# Tuning a minibinder against a YdhG-like protein

The target is a YdhG-like domain-containing protein from Burkholderiales.

Target sequence: MSKTVPTDADVEAYCTAQPEARAADCRALIALMQQVSGHPPKMWGRMVGFGHHHYVYDSGREGDTFEIGFASGAGGKGDISLYLNCDASVNAGLLVQLGKHRHGKGCVYIKRLADVDKSVLAQLCEAALGALRR

Starting minibinder: DDENDPARSVEHAQAEDIDAPELDRLFRRLIRLIRRARRVPPEDRFLYGLALISLAAAPELSAARRRRARRVLRELDRQ

Structure prediction before any mutation:
């Protein structure tokens, strides 16, 4: 059983394995999240993650994760899940301006990157990073 | 118990050499755990979310199971 860690697995291969339109969305998300986070993309299993955060819970559970990231469904099916740890109670203004999406407390779900305002998305990423780094 | 540990679920879902039957078993266990928990603690929610995203992206699972993983992720996220 292996730990949750980033690998040197080829992120470009991940993008190329997607249908053309989804691959383009993934590449644009990588550029946006790399710019906002200041970290290169790394594969965390089947997810593309940026940054690194070590956690230790009261139970003694510990491990590693990325700060922000995303995943596309197999074969480009379903939504792109954006892991932003984005709390709607704090980010309601940005979420209203984002465009077509669904969200919960930790994820934003979009069908196509073209459906959303990239400047607003960058601000949501910045908010998620700020909450983790405090 | 290790089998109920969210961190172990993430490790399994991301395991390099996990085969399709084992991944399917992990899927069923994870769905059962989340549904029984009524309200998942915040720290477990993050870990379960990572595991569910990994399962939703796994070509070794059926399309139906991948769709269910995505649905459960959204339900968990609304808690």
């Amino acid at each position: 059983m292996s730990k949750t860690v980033p690998t040197d697995a080829d992120v470009e291969a991940y993008c190329t394995a997607q249908p053309e339109a989804r691959a383009a969305d993934c590449r644009a998300l990588i550029a946006l999240m790399q710019q906002v986070s200041g970290h290169p993309p790394k594969m965390w299993g089947r997810m593309v993650g940026f940054g690194h955060h070590h956690y230790v819970y009261d139970s003694g559970r510990e491990g590693d994760t990325f700060e922000i990231g995303f995943a596309s469904g197999a074969g480009g099916k379903g939504d792109i899940s954006l892991y932003l740890n984005c709390d709607a109670s704090v980010n309601a203004g940005l979420l209203v301006q984002l465009g077509k999406h669904r969200h919960g407390k930790g994820c934003v779900y979009i069908k196509r990157l073209a459906d959303v305002d990239k400047s607003v998305l960058a601000q949501l990423c910045e908010a998620a990073l700020g909450a983790l780094r405090r | 118990d290790d089998e109920n540990d969210p961190a172990r679920s993430v490790e399994h879902a991301q395991a390099e050499d996990i085969d399709a039957p084992e991944l399917d078993r992990l899927f069923r266990r994870l769905i059962r755990l989340i549904r029984r928990a009524r309200r998942v603690p915040p720290e477990d929610r993050f870990l379960y979310g990572l595991a569910l995203i990994s399962l939703a992206a796994a070509p070794e699972l059926s399309a139906a199971r991948r769709r269910r993983a995505r649905r459960v992720l959204r339900e968990l996220d609304r808690q």

Every structure and every effect on binding described here is a computed prediction, not a measurement.

## Round 1: E43D/S54Q

Both substitutions sit in binder helix 3. E43 rests against target Y57 and hydrogen-bonds to it through its backbone, while S54 only grazes target R46 and M47. The pair is predicted to boost binding greatly, and this variant becomes the current lead.

D43 keeps the packing without the hydrogen bond. Q54 bonds to the backbone of target W44 and R46 and lies against M47. Its longer amide side chain probably bridges a gap that serine cannot, although the two substitutions' contributions cannot be separated.

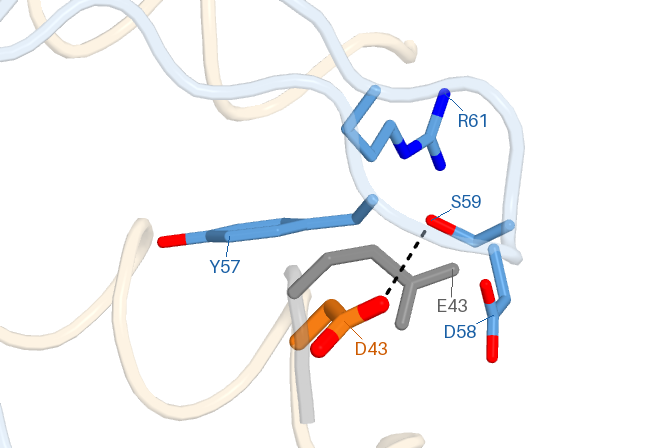
E43D, with the old side chain in gray, the new one in orange, and target Y57, D58, S59 and R61 in blue. In every panel, a dashed line is a polar contact in that particular model; a bond that most other predictions lack is treated as absent in the text.

## Round 2: D43S/A56F

In helix 3, D43 leans on target Y57, and A56 shares a backbone hydrogen bond with target A74. Together these substitutions are expected to reduce affinity sharply, so the lead stands.

The variant cannot be placed reliably on the target. Losing the carboxylate or crowding the backbone contact with a ring could each be responsible.

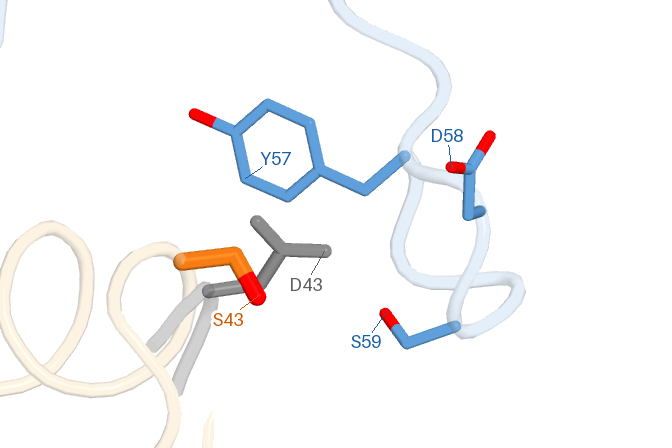
D43S overlaid on the lead's pose, near target Y57, D58 and S59.

## Round 3: A7S

A7, in helix 1, lightly brushes target Y55 and E62. Serine here is predicted to diminish binding substantially and is discarded.

The binder shifts, leaving S7 in faint contact with target Y55 and R61, and binder R8 loses its hydrogen bond to the backbone of target E62. Serine's polarity and lower helix propensity may unsettle this segment.

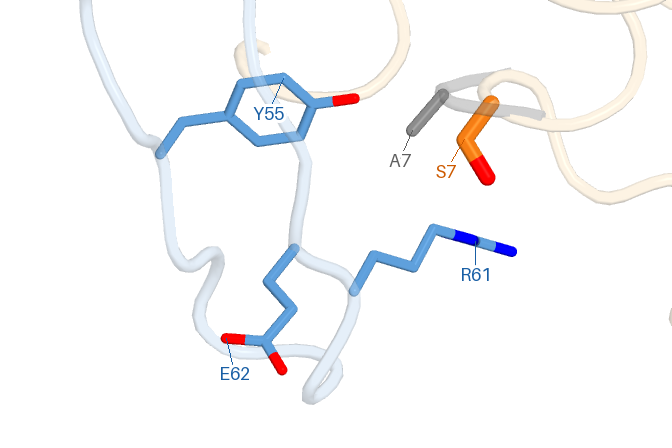
A7S beside target Y55, R61 and E62.

## Round 4: F46M

F46, in helix 3, sits against target Y83 and N85. Replacing it with methionine is expected to enhance affinity, and F46M joins the current lead.

M46 contacts target N85 and K105. A flexible, unbranched side chain may follow these target loops more easily than a rigid ring.

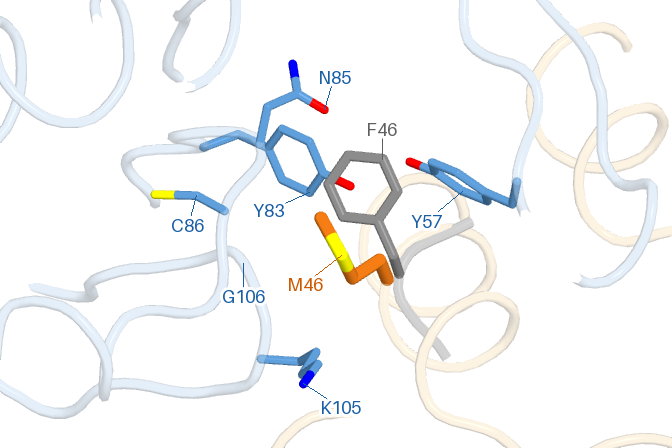
F46M among target Y57, Y83, N85, C86, K105 and G106.

## Round 5: I18Y

I18 lies in the loop after helix 1 and just reaches target R46. The lead stays as it is, because tyrosine is predicted to diminish binding markedly.

Y18 finds no stable partner, and hydrogen bonds from binder R8 to target E62 and binder D43 to target S59 disappear. The local contacts do not explain so large an effect.

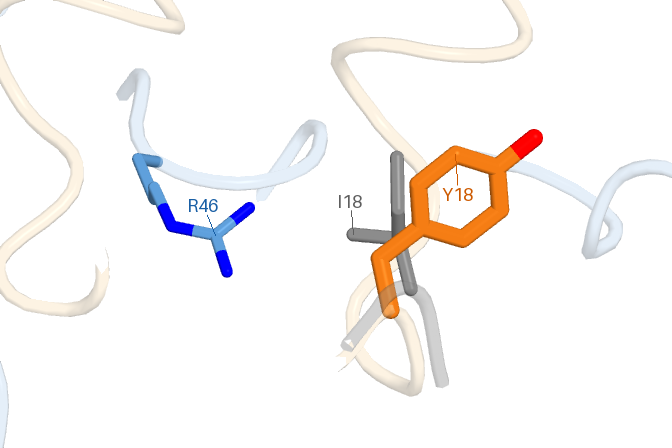
I18Y near target R46.

## Round 6: E16G

In the same loop, E16 makes only glancing contact with target T7 and A9. Glycine is predicted to boost binding and is carried forward.

G16 still skims target T7, while nearby binder Q14 gains hydrogen bonds to the backbone of target G45 and D64. Binder L50 also picks up target T65. Glycine's backbone freedom may let its neighbors settle into better positions.

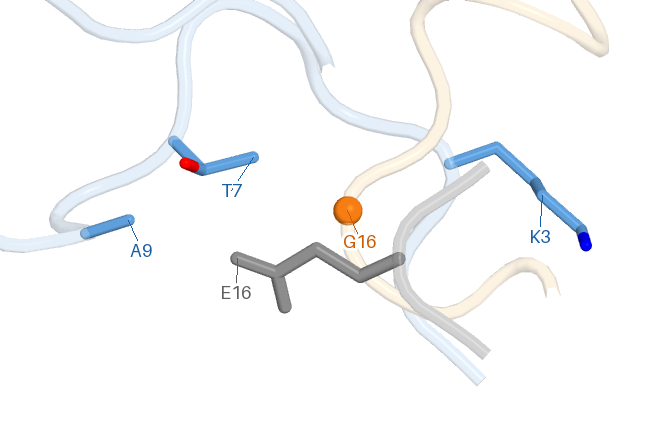
E16G with target K3, T7 and A9.

## Round 7: R8E/D77Q

R8, in helix 1, donates a hydrogen bond to the backbone of target E62. D77, in helix 4, touches target G104 and Y109 and hydrogen-bonds to the latter. This combination is expected to reduce affinity severely and is dropped.

No dependable bound arrangement emerges. Glutamate cannot replace arginine as a donor, and glutamine lacks aspartate's charge, so either change could be at fault.

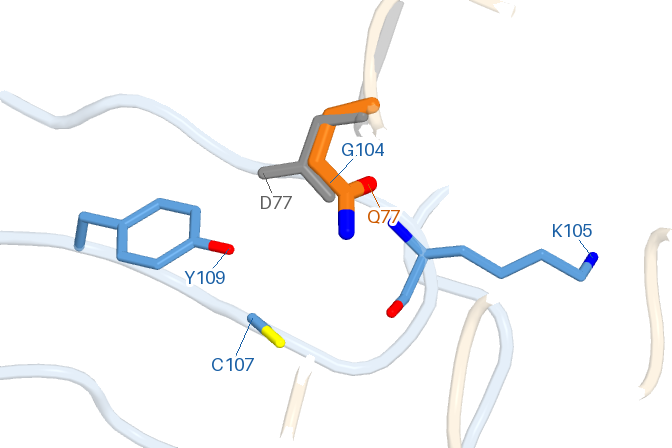
D77Q superimposed on the lead's pose, by target G104, K105, C107 and Y109.

## Round 8: D77K

Now D77, the partner of target G104 and Y109, changes alone. Lysine is predicted to diminish binding greatly, so aspartate stays.

The variant's placement is uncertain. With target R102 and K105 in the vicinity, this patch plausibly prefers a short, negative hydrogen-bond acceptor, which would also fit round 7.

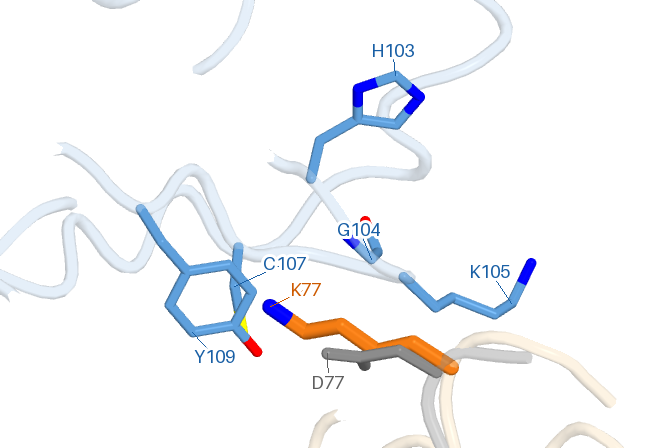
D77K overlaid on the lead's pose, with target H103, G104, K105, C107 and Y109.

## Round 9: L50A

From the middle of helix 3, L50 nestles among target M47, T65, F66 and Y83. Trimming it to alanine is expected to reduce affinity steeply, and the lead is unchanged.

The prediction gives no trustworthy binding mode. A methyl group probably leaves this largely hydrophobic pocket underfilled.

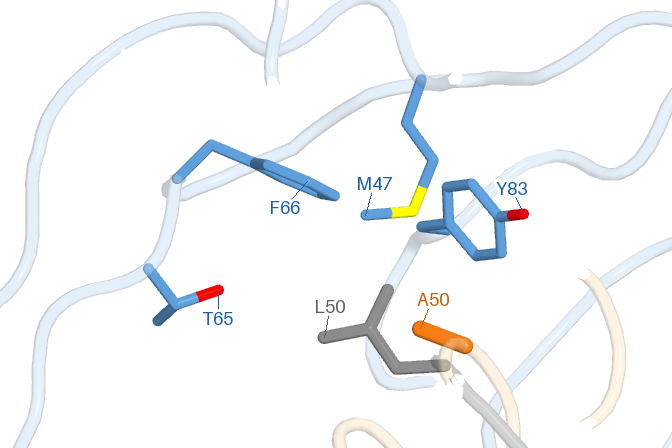
L50A amid target M47, T65, F66 and Y83.

## Round 10: M46Y

M46 of helix 3 touches target N85, C86 and K105, and its backbone hydrogen-bonds to target Y83. Tyrosine is predicted to diminish binding considerably and is not kept.

Y46 meets target N85, G106 and C107, but the bond to Y83 is gone. Both aromatic residues seen here trail methionine, suggesting that the site suits a slimmer, more pliable chain.

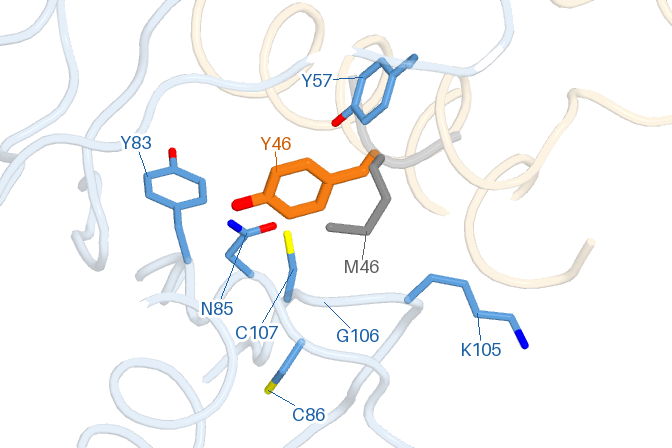
M46Y among target Y83, N85, C86, K105, G106 and C107.

## Round 11: Q54D

Q54, in helix 3, bonds to the backbone of target W44 and R46 and rests on M47. Aspartate is expected to reduce affinity by a wide margin, leaving glutamine in the lead.

The complex is too uncertain to read contacts from. Aspartate is shorter and its side chain cannot donate hydrogen bonds, so it likely fails to reproduce the amide's interactions.

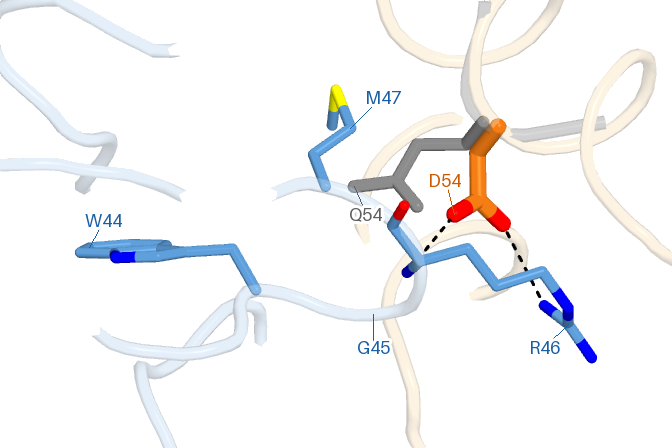
Q54D facing target W44, G45, R46 and M47.

## Round 12: D43E/Q54D

In helix 3, D43 lies against target Y57 and hydrogen-bonds to S59, while Q54 holds the backbone of target W44 and R46. Changing both is predicted to diminish binding strongly, and neither substitution is retained.

The binder shifts, with E43 keeping only its Y57 contact. D54 forms a salt bridge with target R46 and bonds to its backbone, but misses W44. Read alongside round 11, this suggests that a salt bridge does not make up for the lost amide.

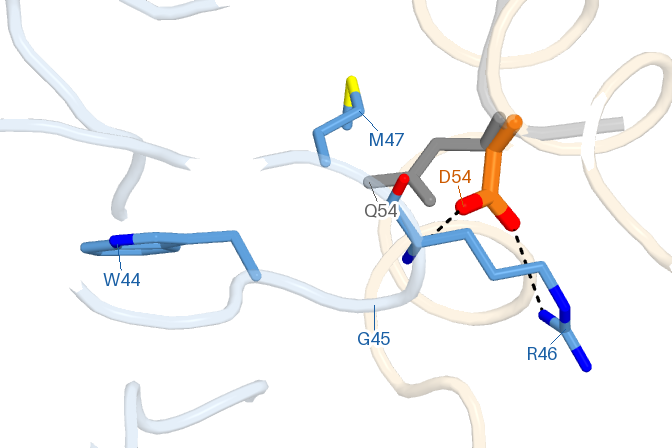
Q54D alongside target W44, G45, R46 and M47.

## Round 13: E60K

E60, in the loop between helices 3 and 4, forms a salt bridge with target R46. Reversing its charge is expected to reduce affinity drastically, so the lead keeps glutamate.

No reliable docking results. Lysine presumably turns an attraction to the arginine into repulsion.

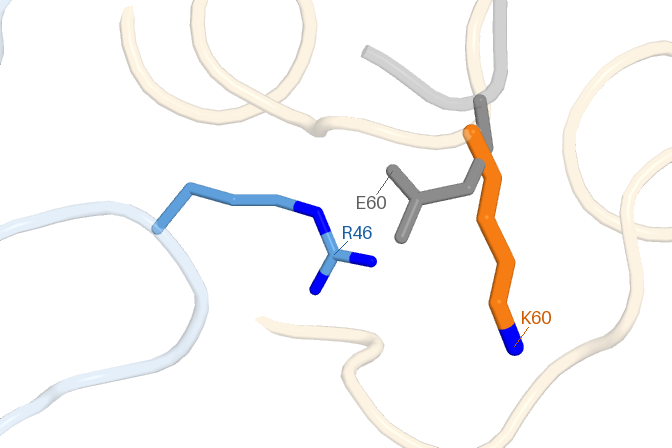
E60K superimposed on the lead's pose, next to target R46.

## Round 14: R70H

R70, in helix 4, has only marginal contact with target G78. Histidine is predicted to diminish binding substantially and is set aside.

H70 makes no lasting contact. Elsewhere, binder P6 leaves target R61, and binder R8 and Q14 lose their bonds to target E62 and D64, respectively. The contacts at position 70 offer no clear explanation.

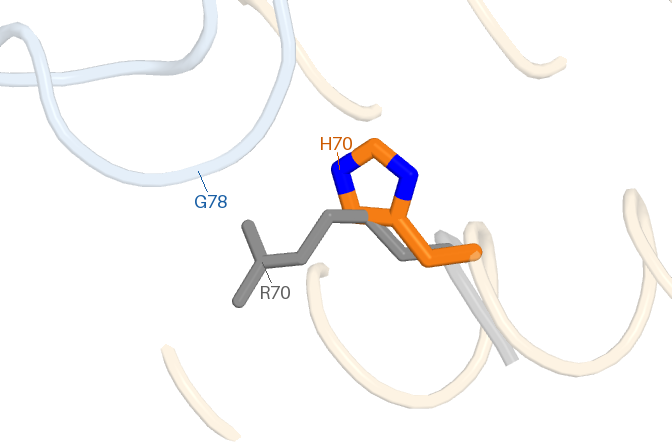
R70H near target G78.

## Round 15: Q14I/P59V

Q14, in helix 1, rests on target W44 and hydrogen-bonds with G45, D64 and T65. Binder loop residue P59 sits against target A74. The double substitution is expected to reduce affinity greatly and goes no further.

Where this variant would sit is unclear. Isoleucine cannot make side-chain hydrogen bonds, and valine removes proline's constraint on the loop, so either or both may matter.

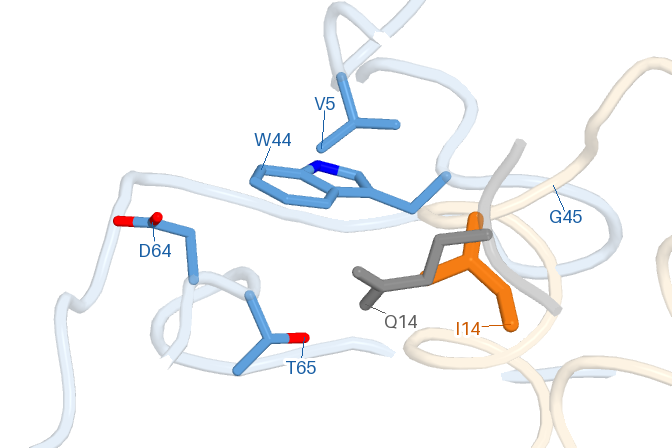
Q14I overlaid on the lead's pose, among target V5, W44, G45, D64 and T65.

## Round 16: L50F

L50 of helix 3 occupies the pocket lined by target M47, T65, F66 and Y83. Leucine remains in the lead, as phenylalanine is predicted to diminish binding sharply.

F50 touches only target Y83. Together with round 9, this points to a pocket that alanine cannot fill and a ring cannot comfortably enter.

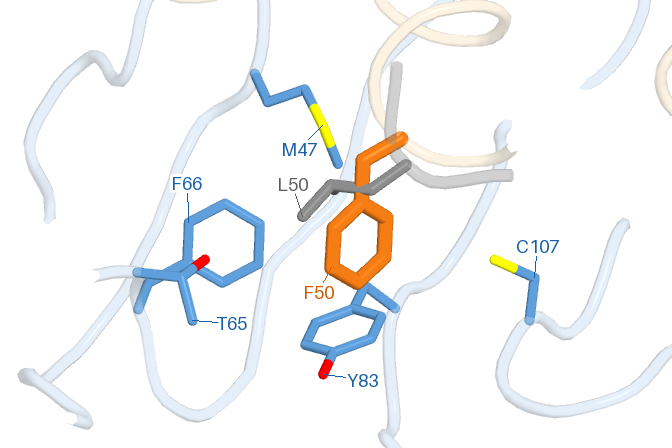
L50F with target M47, T65, F66, Y83 and C107.

## Round 17: P6Y

At the start of helix 1, P6 presses against target R61. Tyrosine is expected to reduce affinity markedly and is rejected.

Y6 has no consistent target contact, binder D5 loses its salt bridge to target R61, and binder A7 leaves target Y55. Proline may hold the helix's first turn in a shape that positions both neighbors.

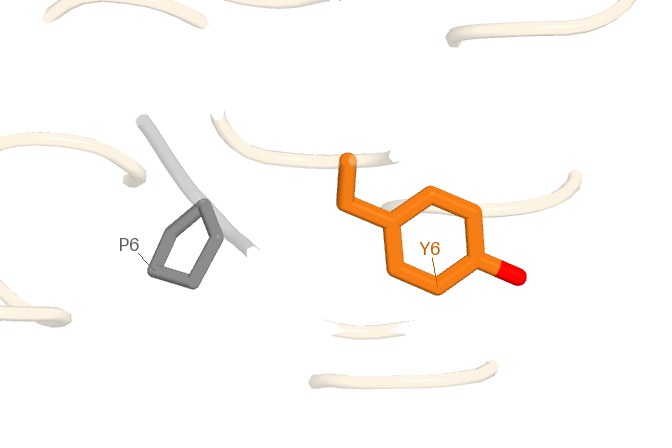
P6Y, with the earlier binder overlaid on the variant's pose and no target residue near enough to draw.

## Round 18: A7L

In the current lead, A7 of helix 1 sits against target Y55. Enlarging it to leucine is predicted to diminish binding severely, so alanine is retained.

L7 contacts target R61 instead, while binder P6 loses that same partner and binder R8 loses its bond to target E62. Given serine's result too, the position seems to need a side chain both small and nonpolar.

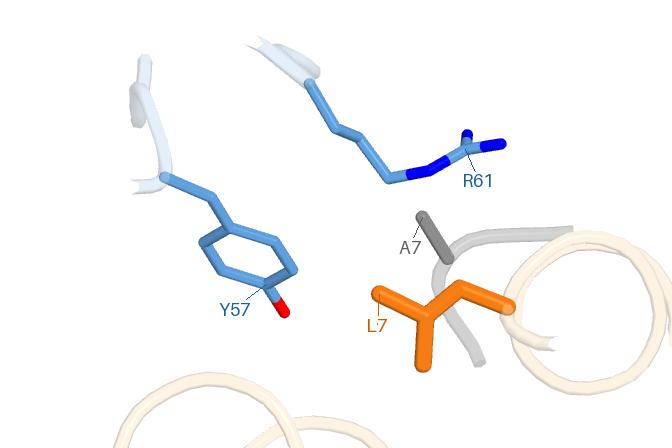
A7L near target Y57 and R61, with the earlier binder overlaid on the variant's pose.

## The resulting design

The best design is the lead from round 6, carrying E16G/E43D/F46M/S54Q. Together these substitutions are expected to enhance affinity greatly over the start, and the interface is modelled with confidence.

Final sequence: DDENDPARSVEHAQAGDIDAPELDRLFRRLIRLIRRARRVPPDDRMLYGLALIQLAAAPELSAARRRRARRVLRELDRQ

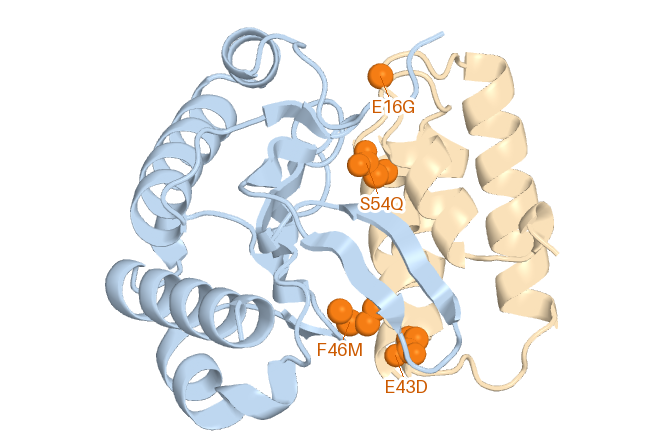
The whole final complex, with the target in pale blue, the binder in pale orange and side chains that differ from the start as orange spheres.

## What this target wants from a binder

The predictions favor a closely fitted helix 3: leucine at binder position 50 for the pocket around target M47 and F66, flexible methionine at 46 beside target N85, and glutamine at 54 to engage the backbone of target W44 and R46. Aspartate at 43 accompanies them, though its effect is never isolated.

Around that core, they favor acidic side chains at binder position 60, opposite target R46, and at 77, by target Y109. Helix 1 does best with proline at 6 and alanine at 7, followed by glycine at loop position 16. Hydrogen bonds from binder R8 and Q14 also look worth preserving, although both residues are altered only in pairs.

The predictions disfavor aromatic rings at binder positions 6, 18, 46 and 50, alanine at 50, aspartate at 54, and lysine at 60 or 77. They also caution against treating lightly engaged residues, such as binder I18 and R70, as free to change.